# Editing a minibinder against phenylalanyl-tRNA synthetase

The target is the phenylalanyl-tRNA synthetase alpha subunit, possibly just one domain of it.

Target sequence: MKKDIQIPEVEGVEMAVVYEYNDIYKTDDWNVYIINKKAIDLEMLVIVSQGFSETKTTSLLRKKLEKLPANSFAKIELIQPELFKLNNRFQVTFFEGNTLYEKTFIFEANTIKEGALRMIDDLNKRGILAK

Starting minibinder: DVIQELVEFIKRIFKKLFDSPNFPERYRFLSRRFLRAILQLIKELEEGDEEKYKKVMEELKKVLSDEDLKELENIMEKFKREGITVEEVIEILQ

All structures and binding effects described here were predicted by a model, and none is an experimental finding.

1. F18I + E47L ranked worse than the starting design, which served as the reference. The binder's Phe18, on helix 1, had rested against target Met44, Val46, Lys64 and Glu66 and hydrogen-bonded to the Lys64 backbone, while Glu47 on helix 3 had no lasting contact. The mutant could not be placed reliably. A short, branched isoleucine may cover that patch less well than a flat ring, though the two edits were not separated.

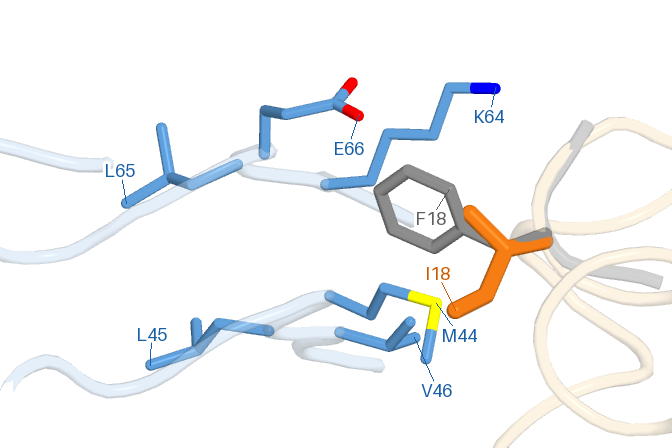
F18I laid onto the reference pose near target Met44, Val46, Lys64 and Glu66, with the old side chain gray, the new one orange and target residues blue. Throughout, dashed lines are the polar contacts of just the one model drawn; only those that persist from model to model count as bonds in the text.

2. F14W + F23H was disfavored by the calculation. On the binder, Phe14 of helix 1 had leaned on target Phe95 and Leu100, and Phe23 of helix 2 on target Val46 and Lys64. The mutant's position was uncertain. Tryptophan adds bulk and histidine adds polarity, and either could have disturbed these largely nonpolar contacts.

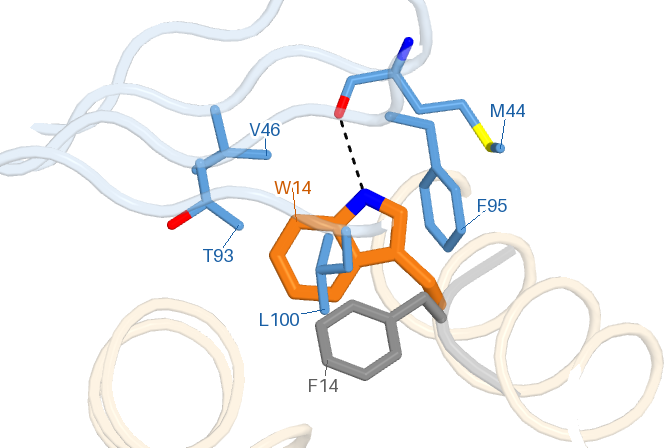
F14W beside target Met44, Phe95 and Leu100.

3. F18L, on its own, came out behind in the prediction. The model found no dependable placement once the ring over target Met44, Val46 and Lys64 was gone. Leucine is also hydrophobic, so this binder position probably depends on the size and shape of phenylalanine as well as its greasiness.

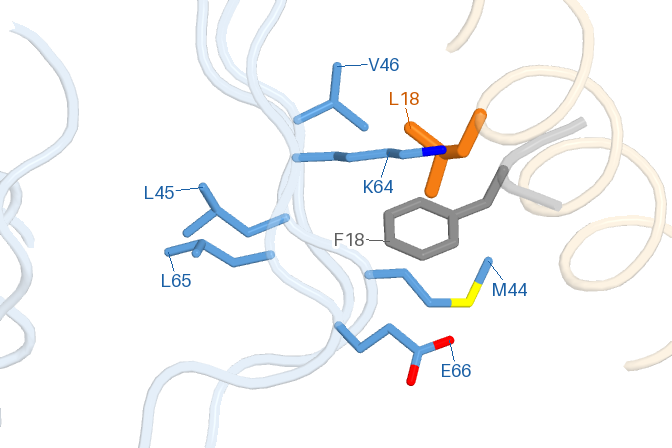
F18L with target Met44, Val46, Lys64 and Glu66.

4. E8I + F18W + E25A + E44K was predicted to impair binding. The binder's Glu8 and Glu25 had only grazed target Asn98 and Arg62, respectively, and its Glu44 had no stable partner. No clear binding arrangement emerged. An oversized ring at position 18 is a plausible cause, but removing three negative charges could also have mattered.

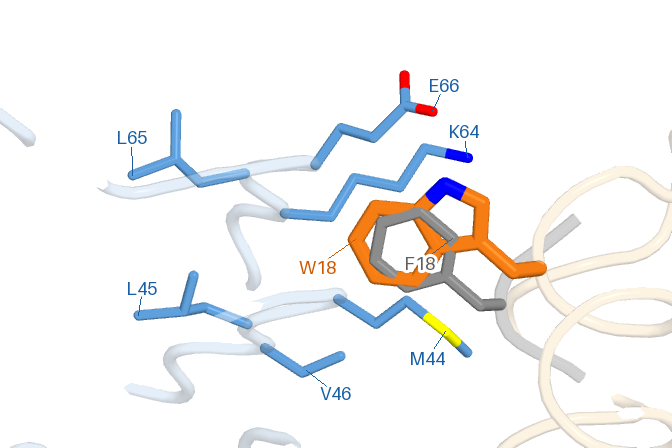
F18W among target Met44, Val46, Lys64 and Glu66.

5. F14K + R32T ranked far worse, and the model could not settle on a complex. One edit put a charge where the binder's Phe14 had met target Phe95 and Leu100. The other removed Arg32 from helix 3, and with it a salt bridge to target Glu102. Burying lysine against nonpolar groups is usually costly, although its share of this loss is unknown.

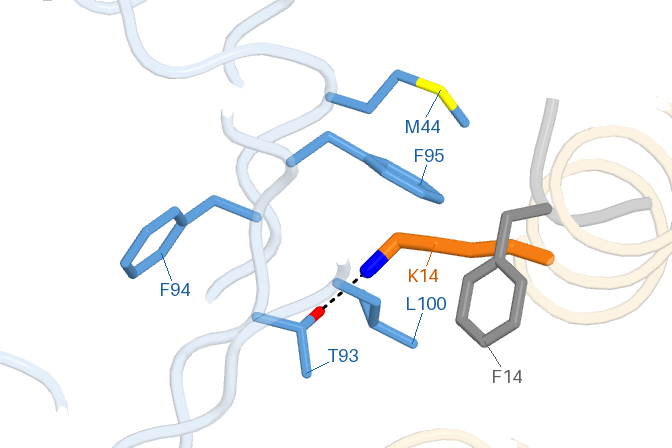
F14K facing target Met44, Phe95 and Leu100.

6. F18Y was strongly disfavored by the calculation. Tyrosine adds only a hydroxyl to the binder's Phe18, yet the mutant had no trustworthy pose. The site around target Val46 and Lys64 may lack room for that group, or may strip it of water without offering a hydrogen bond in return.

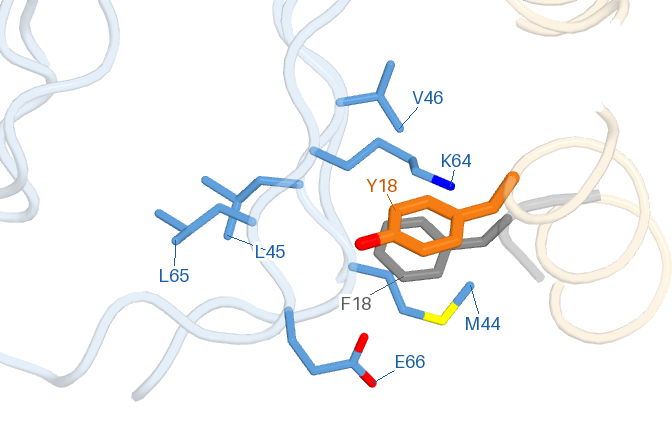
F18Y near target Met44, Val46, Lys64 and Glu66.

7. F14L + F23H came out far behind in the prediction. Both binder phenylalanines were replaced, and the docking was again uncertain. Mutant 2 carried the same histidine and lost less ground, which suggests that, alongside His23, a large aromatic suits target Phe95 and Leu100 better than leucine does.

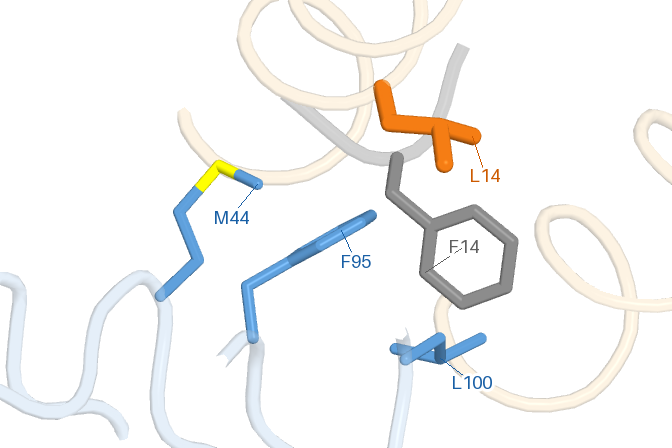
F14L next to target Met44, Phe95 and Leu100.

8. L39F ranked about level with the reference and was not kept. The new ring on binder helix 3 touched target Ile5, as leucine had, while the binder's Ile90 lost contact with that same residue. This spot seems to accept a larger hydrophobic group without rewarding it.

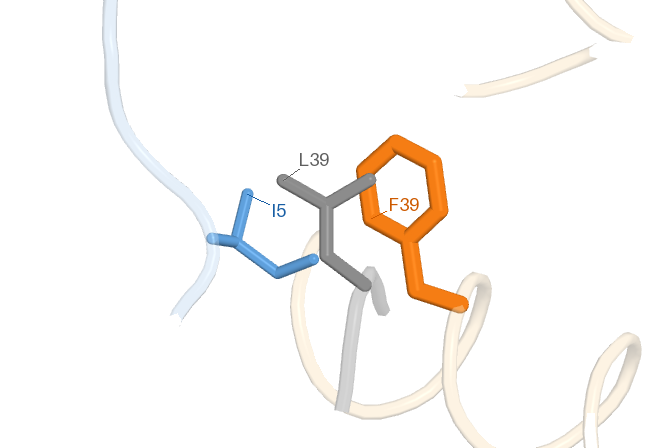
L39F beside target Ile5.

9. S31E + L35F + Q40E + E44R was less likely to bind, by the model. The binder's loop residue Ser31 had brushed target Thr93, Leu100 and Glu102, and its Leu35 had lightly touched target Ile7 and Leu100. Binder positions 40 and 44 had no persistent contacts. Repulsion between Glu31 and target Glu102, or crowding by Phe35, might be responsible, but the mutant gave no reliable structure to check.

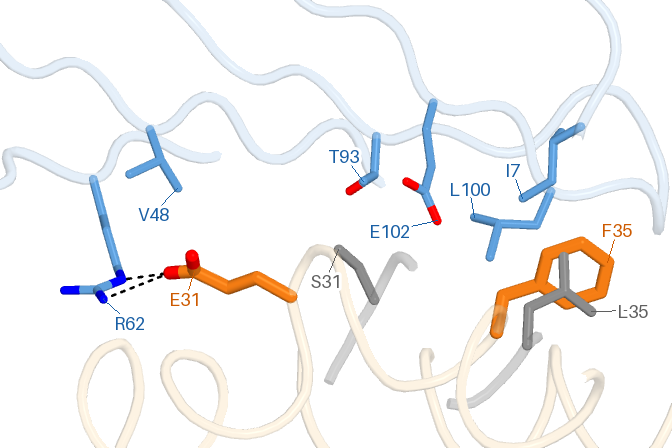
S31E and L35F with target Ile7, Thr93, Leu100 and Glu102.

10. P24D was predicted to improve binding and became the reference. Pro24, on binder helix 2, had simply rested against target Arg62. Aspartate kept that contact and added a salt bridge, a likely source of the gain. The binder also shifted: its Tyr27 moved from target Val46 to Val48 and Arg62, its Phe18 reached target Leu65, and its Ile90 left target Ile5.

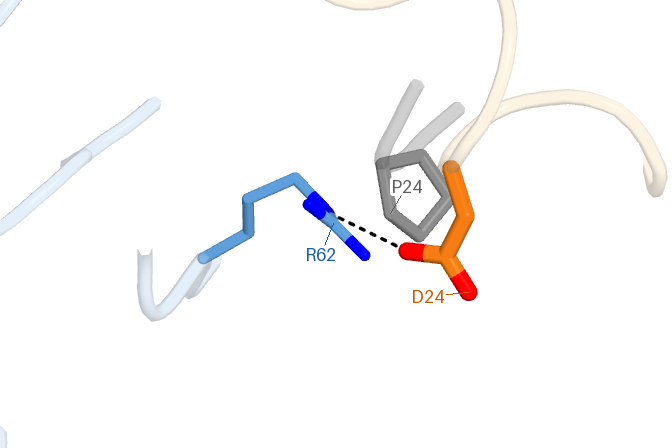
P24D alongside target Arg62.

11. R32V + R36L + Q40M + L93M ranked better still, and all four edits were carried forward. Binder Val32 kept the arginine's contacts with target Ile7 and Glu102, including a backbone hydrogen bond to the latter, and added Leu100. Binder Leu36 took over the contact with target Ile5, while Met40 found no regular partner. On helix 6, binder position 93 traded target Ile5 for a main-chain hydrogen bond with Leu100. The pose moved again, taking the binder's Phe18 from target Met44 toward Arg62 and letting its Gln4 hydrogen-bond to target Asn98. Nonpolar side chains plausibly suit the target's isoleucines and leucine better than arginines did, but no single edit can be credited.

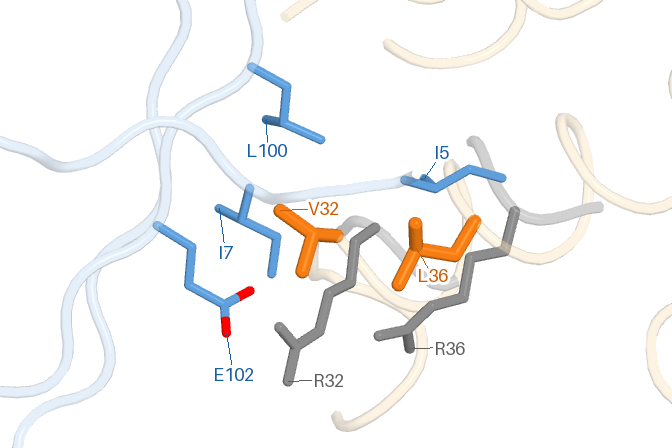
R32V and R36L with target Ile5, Ile7, Leu100 and Glu102.

12. D24N + L35M came out behind this new reference. By now the binder's Asp24 lay against target Leu60, with no salt bridge to Arg62, and asparagine did the same. Met35 likewise preserved the binder's contact with target Leu100. Elsewhere, binder Lys11 regained a hydrogen bond to the target's Gly97 backbone, and binder Gln94 left target Pro8. These small differences do not clearly explain the result.

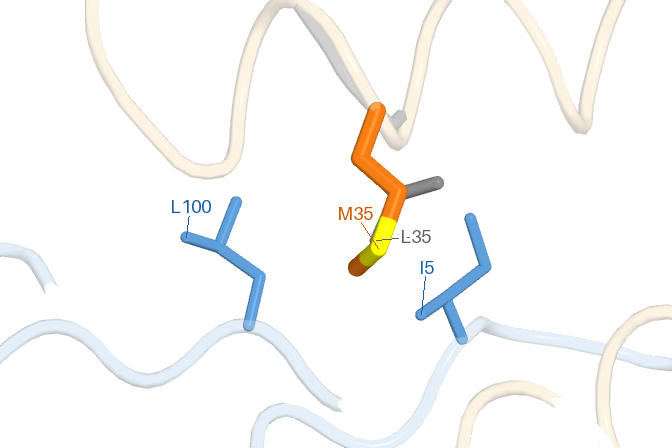
L35M near target Ile5 and Leu100.

13. Q4F + K11L + F18L + F23R was much less likely to bind, by the model, which could not place it with any certainty. Binder Gln4 had hydrogen-bonded to target Asn98, and binder Lys11 had lain across target Met44 and Phe95. The binder's Phe18 had covered target Val46 and Arg62 through Lys64, and its Phe23 had met target Val48 and Arg62. F18L had already been disfavored alone, and a new arginine near the target's Arg62 may have added repulsion.

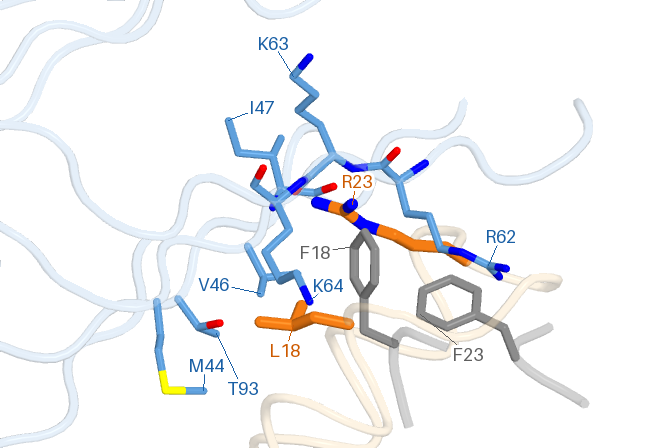
F18L and F23R laid onto the reference pose near target Val46, Arg62, Lys63 and Lys64.

14. F18Y + F23E + L30F + S31Q ranked far worse and yielded no convincing complex. Besides repeating the tyrosine edit, it put a charge where binder Phe23 had met target Val48, and enlarged two binder loop residues: Leu30, against target Val46, and Ser31, near target Gln91 and Thr93. Tyrosine alone might account for the drop, so little can be concluded about the other edits.

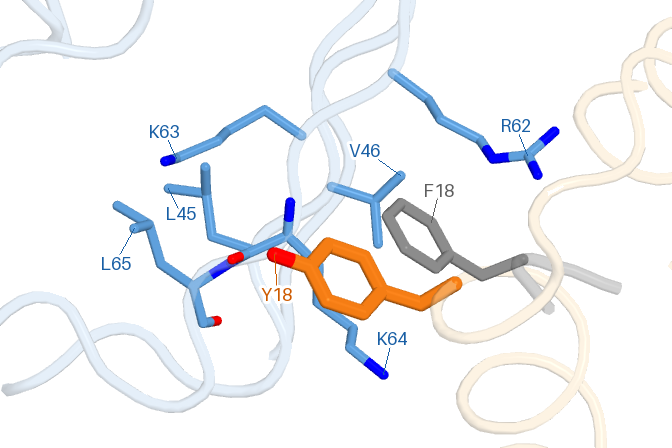
F18Y laid onto the reference pose beside target Val46, Arg62, Lys63 and Lys64.

15. D19N + D24S was predicted to impair binding substantially. Binder position 19 lost its faint contact with target Lys64, and binder Ser24 only skimmed target Arg62, where aspartate had sat against Leu60. The binder shifted, its Phe18 returning from target Arg62 to Met44 and its Gln4 losing the bond to target Asn98. Both edits removed negative charge near a positive stretch of the target. As in mutant 12, weaker electrostatic attraction is a possible explanation.

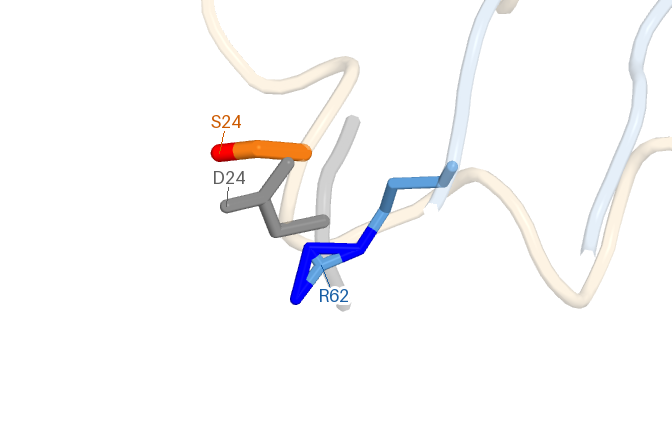
D24S near target Arg62, with the old binder laid onto the new pose.

16. F18L, tested alone in the current reference, came out far behind in the prediction. The binder's ring had spanned target Val46, Arg62, Lys63 and Lys64, with a hydrogen bond to the Arg62 backbone, and leucine left the pose unresolved. The preference for phenylalanine thus held even after its neighbors had changed, perhaps because a flat face fits well along those long side chains.

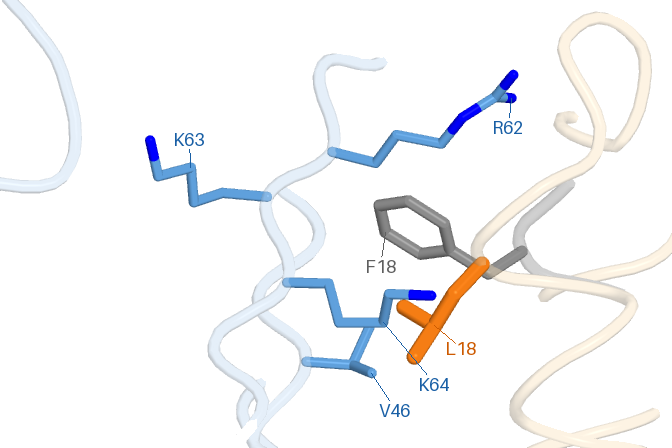
F18L laid onto the reference pose with target Val46, Arg62, Lys63 and Lys64.

17. K15E + I92V was favored by the calculation and became the reference. Glu15 on binder helix 1 stayed against target Met44, and Val92 on helix 6 stayed against target Asn98. The binder's Lys11 recovered its hydrogen bond to the target's Gly97 backbone, though that bond had also appeared in mutants that ranked worse. Glu15 even sat close to the like-charged target Glu66, so the contacts offer no clear reason for the gain.

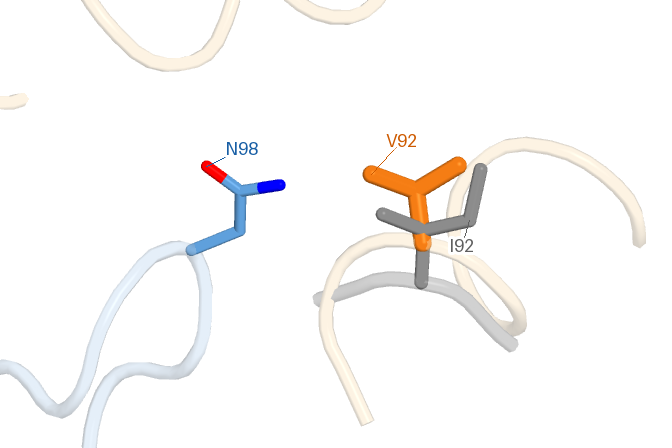
I92V beside target Asn98.

18. L35E + K43R ranked far worse. Binder Leu35 had nestled against target Leu100, whereas glutamate made only glancing contact with Leu100 and Pro8. Binder position 43, also on helix 3, swapped a marginal contact with target Lys2 for one with Ile5. Replacing a hydrophobic contact with a charge is the likelier cause, though it was not tested alone.

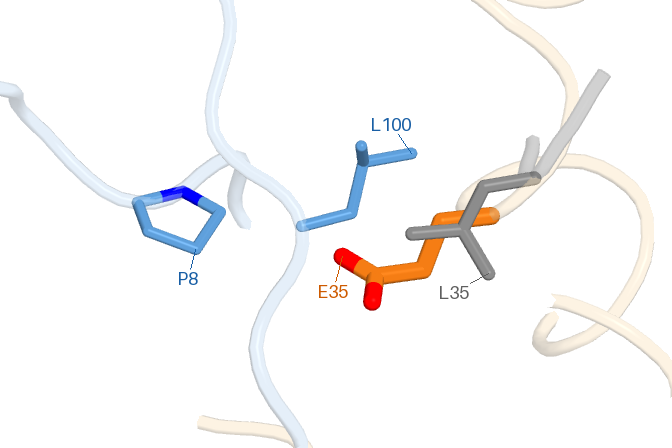
L35E with target Pro8 and Leu100.

The best design overall was mutant 17, carrying K15E + P24D + R32V + R36L + Q40M + I92V + L93M. It ranked far better than the start, and its interface was predicted with confidence.

Final minibinder: DVIQELVEFIKRIFEKLFDSPNFDERYRFLSVRFLLAILMLIKELEEGDEEKYKKVMEELKKVLSDEDLKELENIMEKFKREGITVEEVIEVMQ

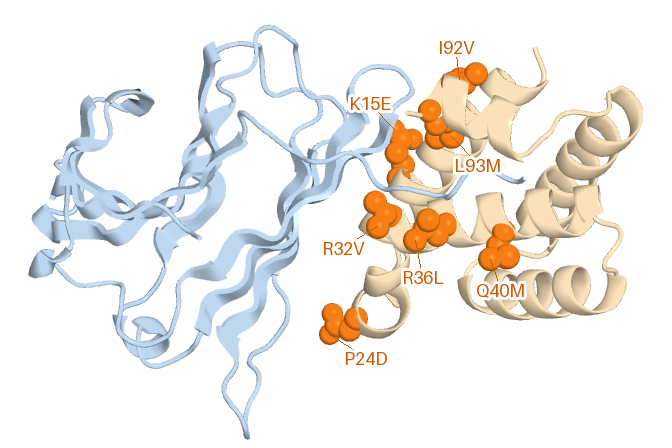
The final complex, with the target pale blue, the binder pale orange and side chains that differ from the start as orange spheres.

For this target, the predictions favor a binder with aromatic anchors and nonpolar contacts around them. The clearest preference is phenylalanine at binder position 18, over target Val46 and Arg62 through Lys64, where leucine and tyrosine were each disfavored alone. Binder Phe14, against target Phe95 and Leu100, and Phe23, against target Val48 and Arg62, also look worth keeping, although they were only changed alongside other edits.

The calculations also favor aspartate at binder position 24, near target Leu60 and Arg62, and aliphatic side chains at 32, 35 and 36, facing target Ile5, Ile7 and Leu100. The evidence for those three comes from combined edits. Binder position 39 tolerated either leucine or phenylalanine. Modelled hydrogen bonds complete the interface, including binder Gln4 to target Asn98 and binder Lys11 to the target's Gly97 backbone.

On these predictions, the things to avoid are replacing the binder's Phe18, putting charges at its nonpolar positions 14, 23 and 35, and stripping negative charge from the side that faces target Arg62 and Lys64.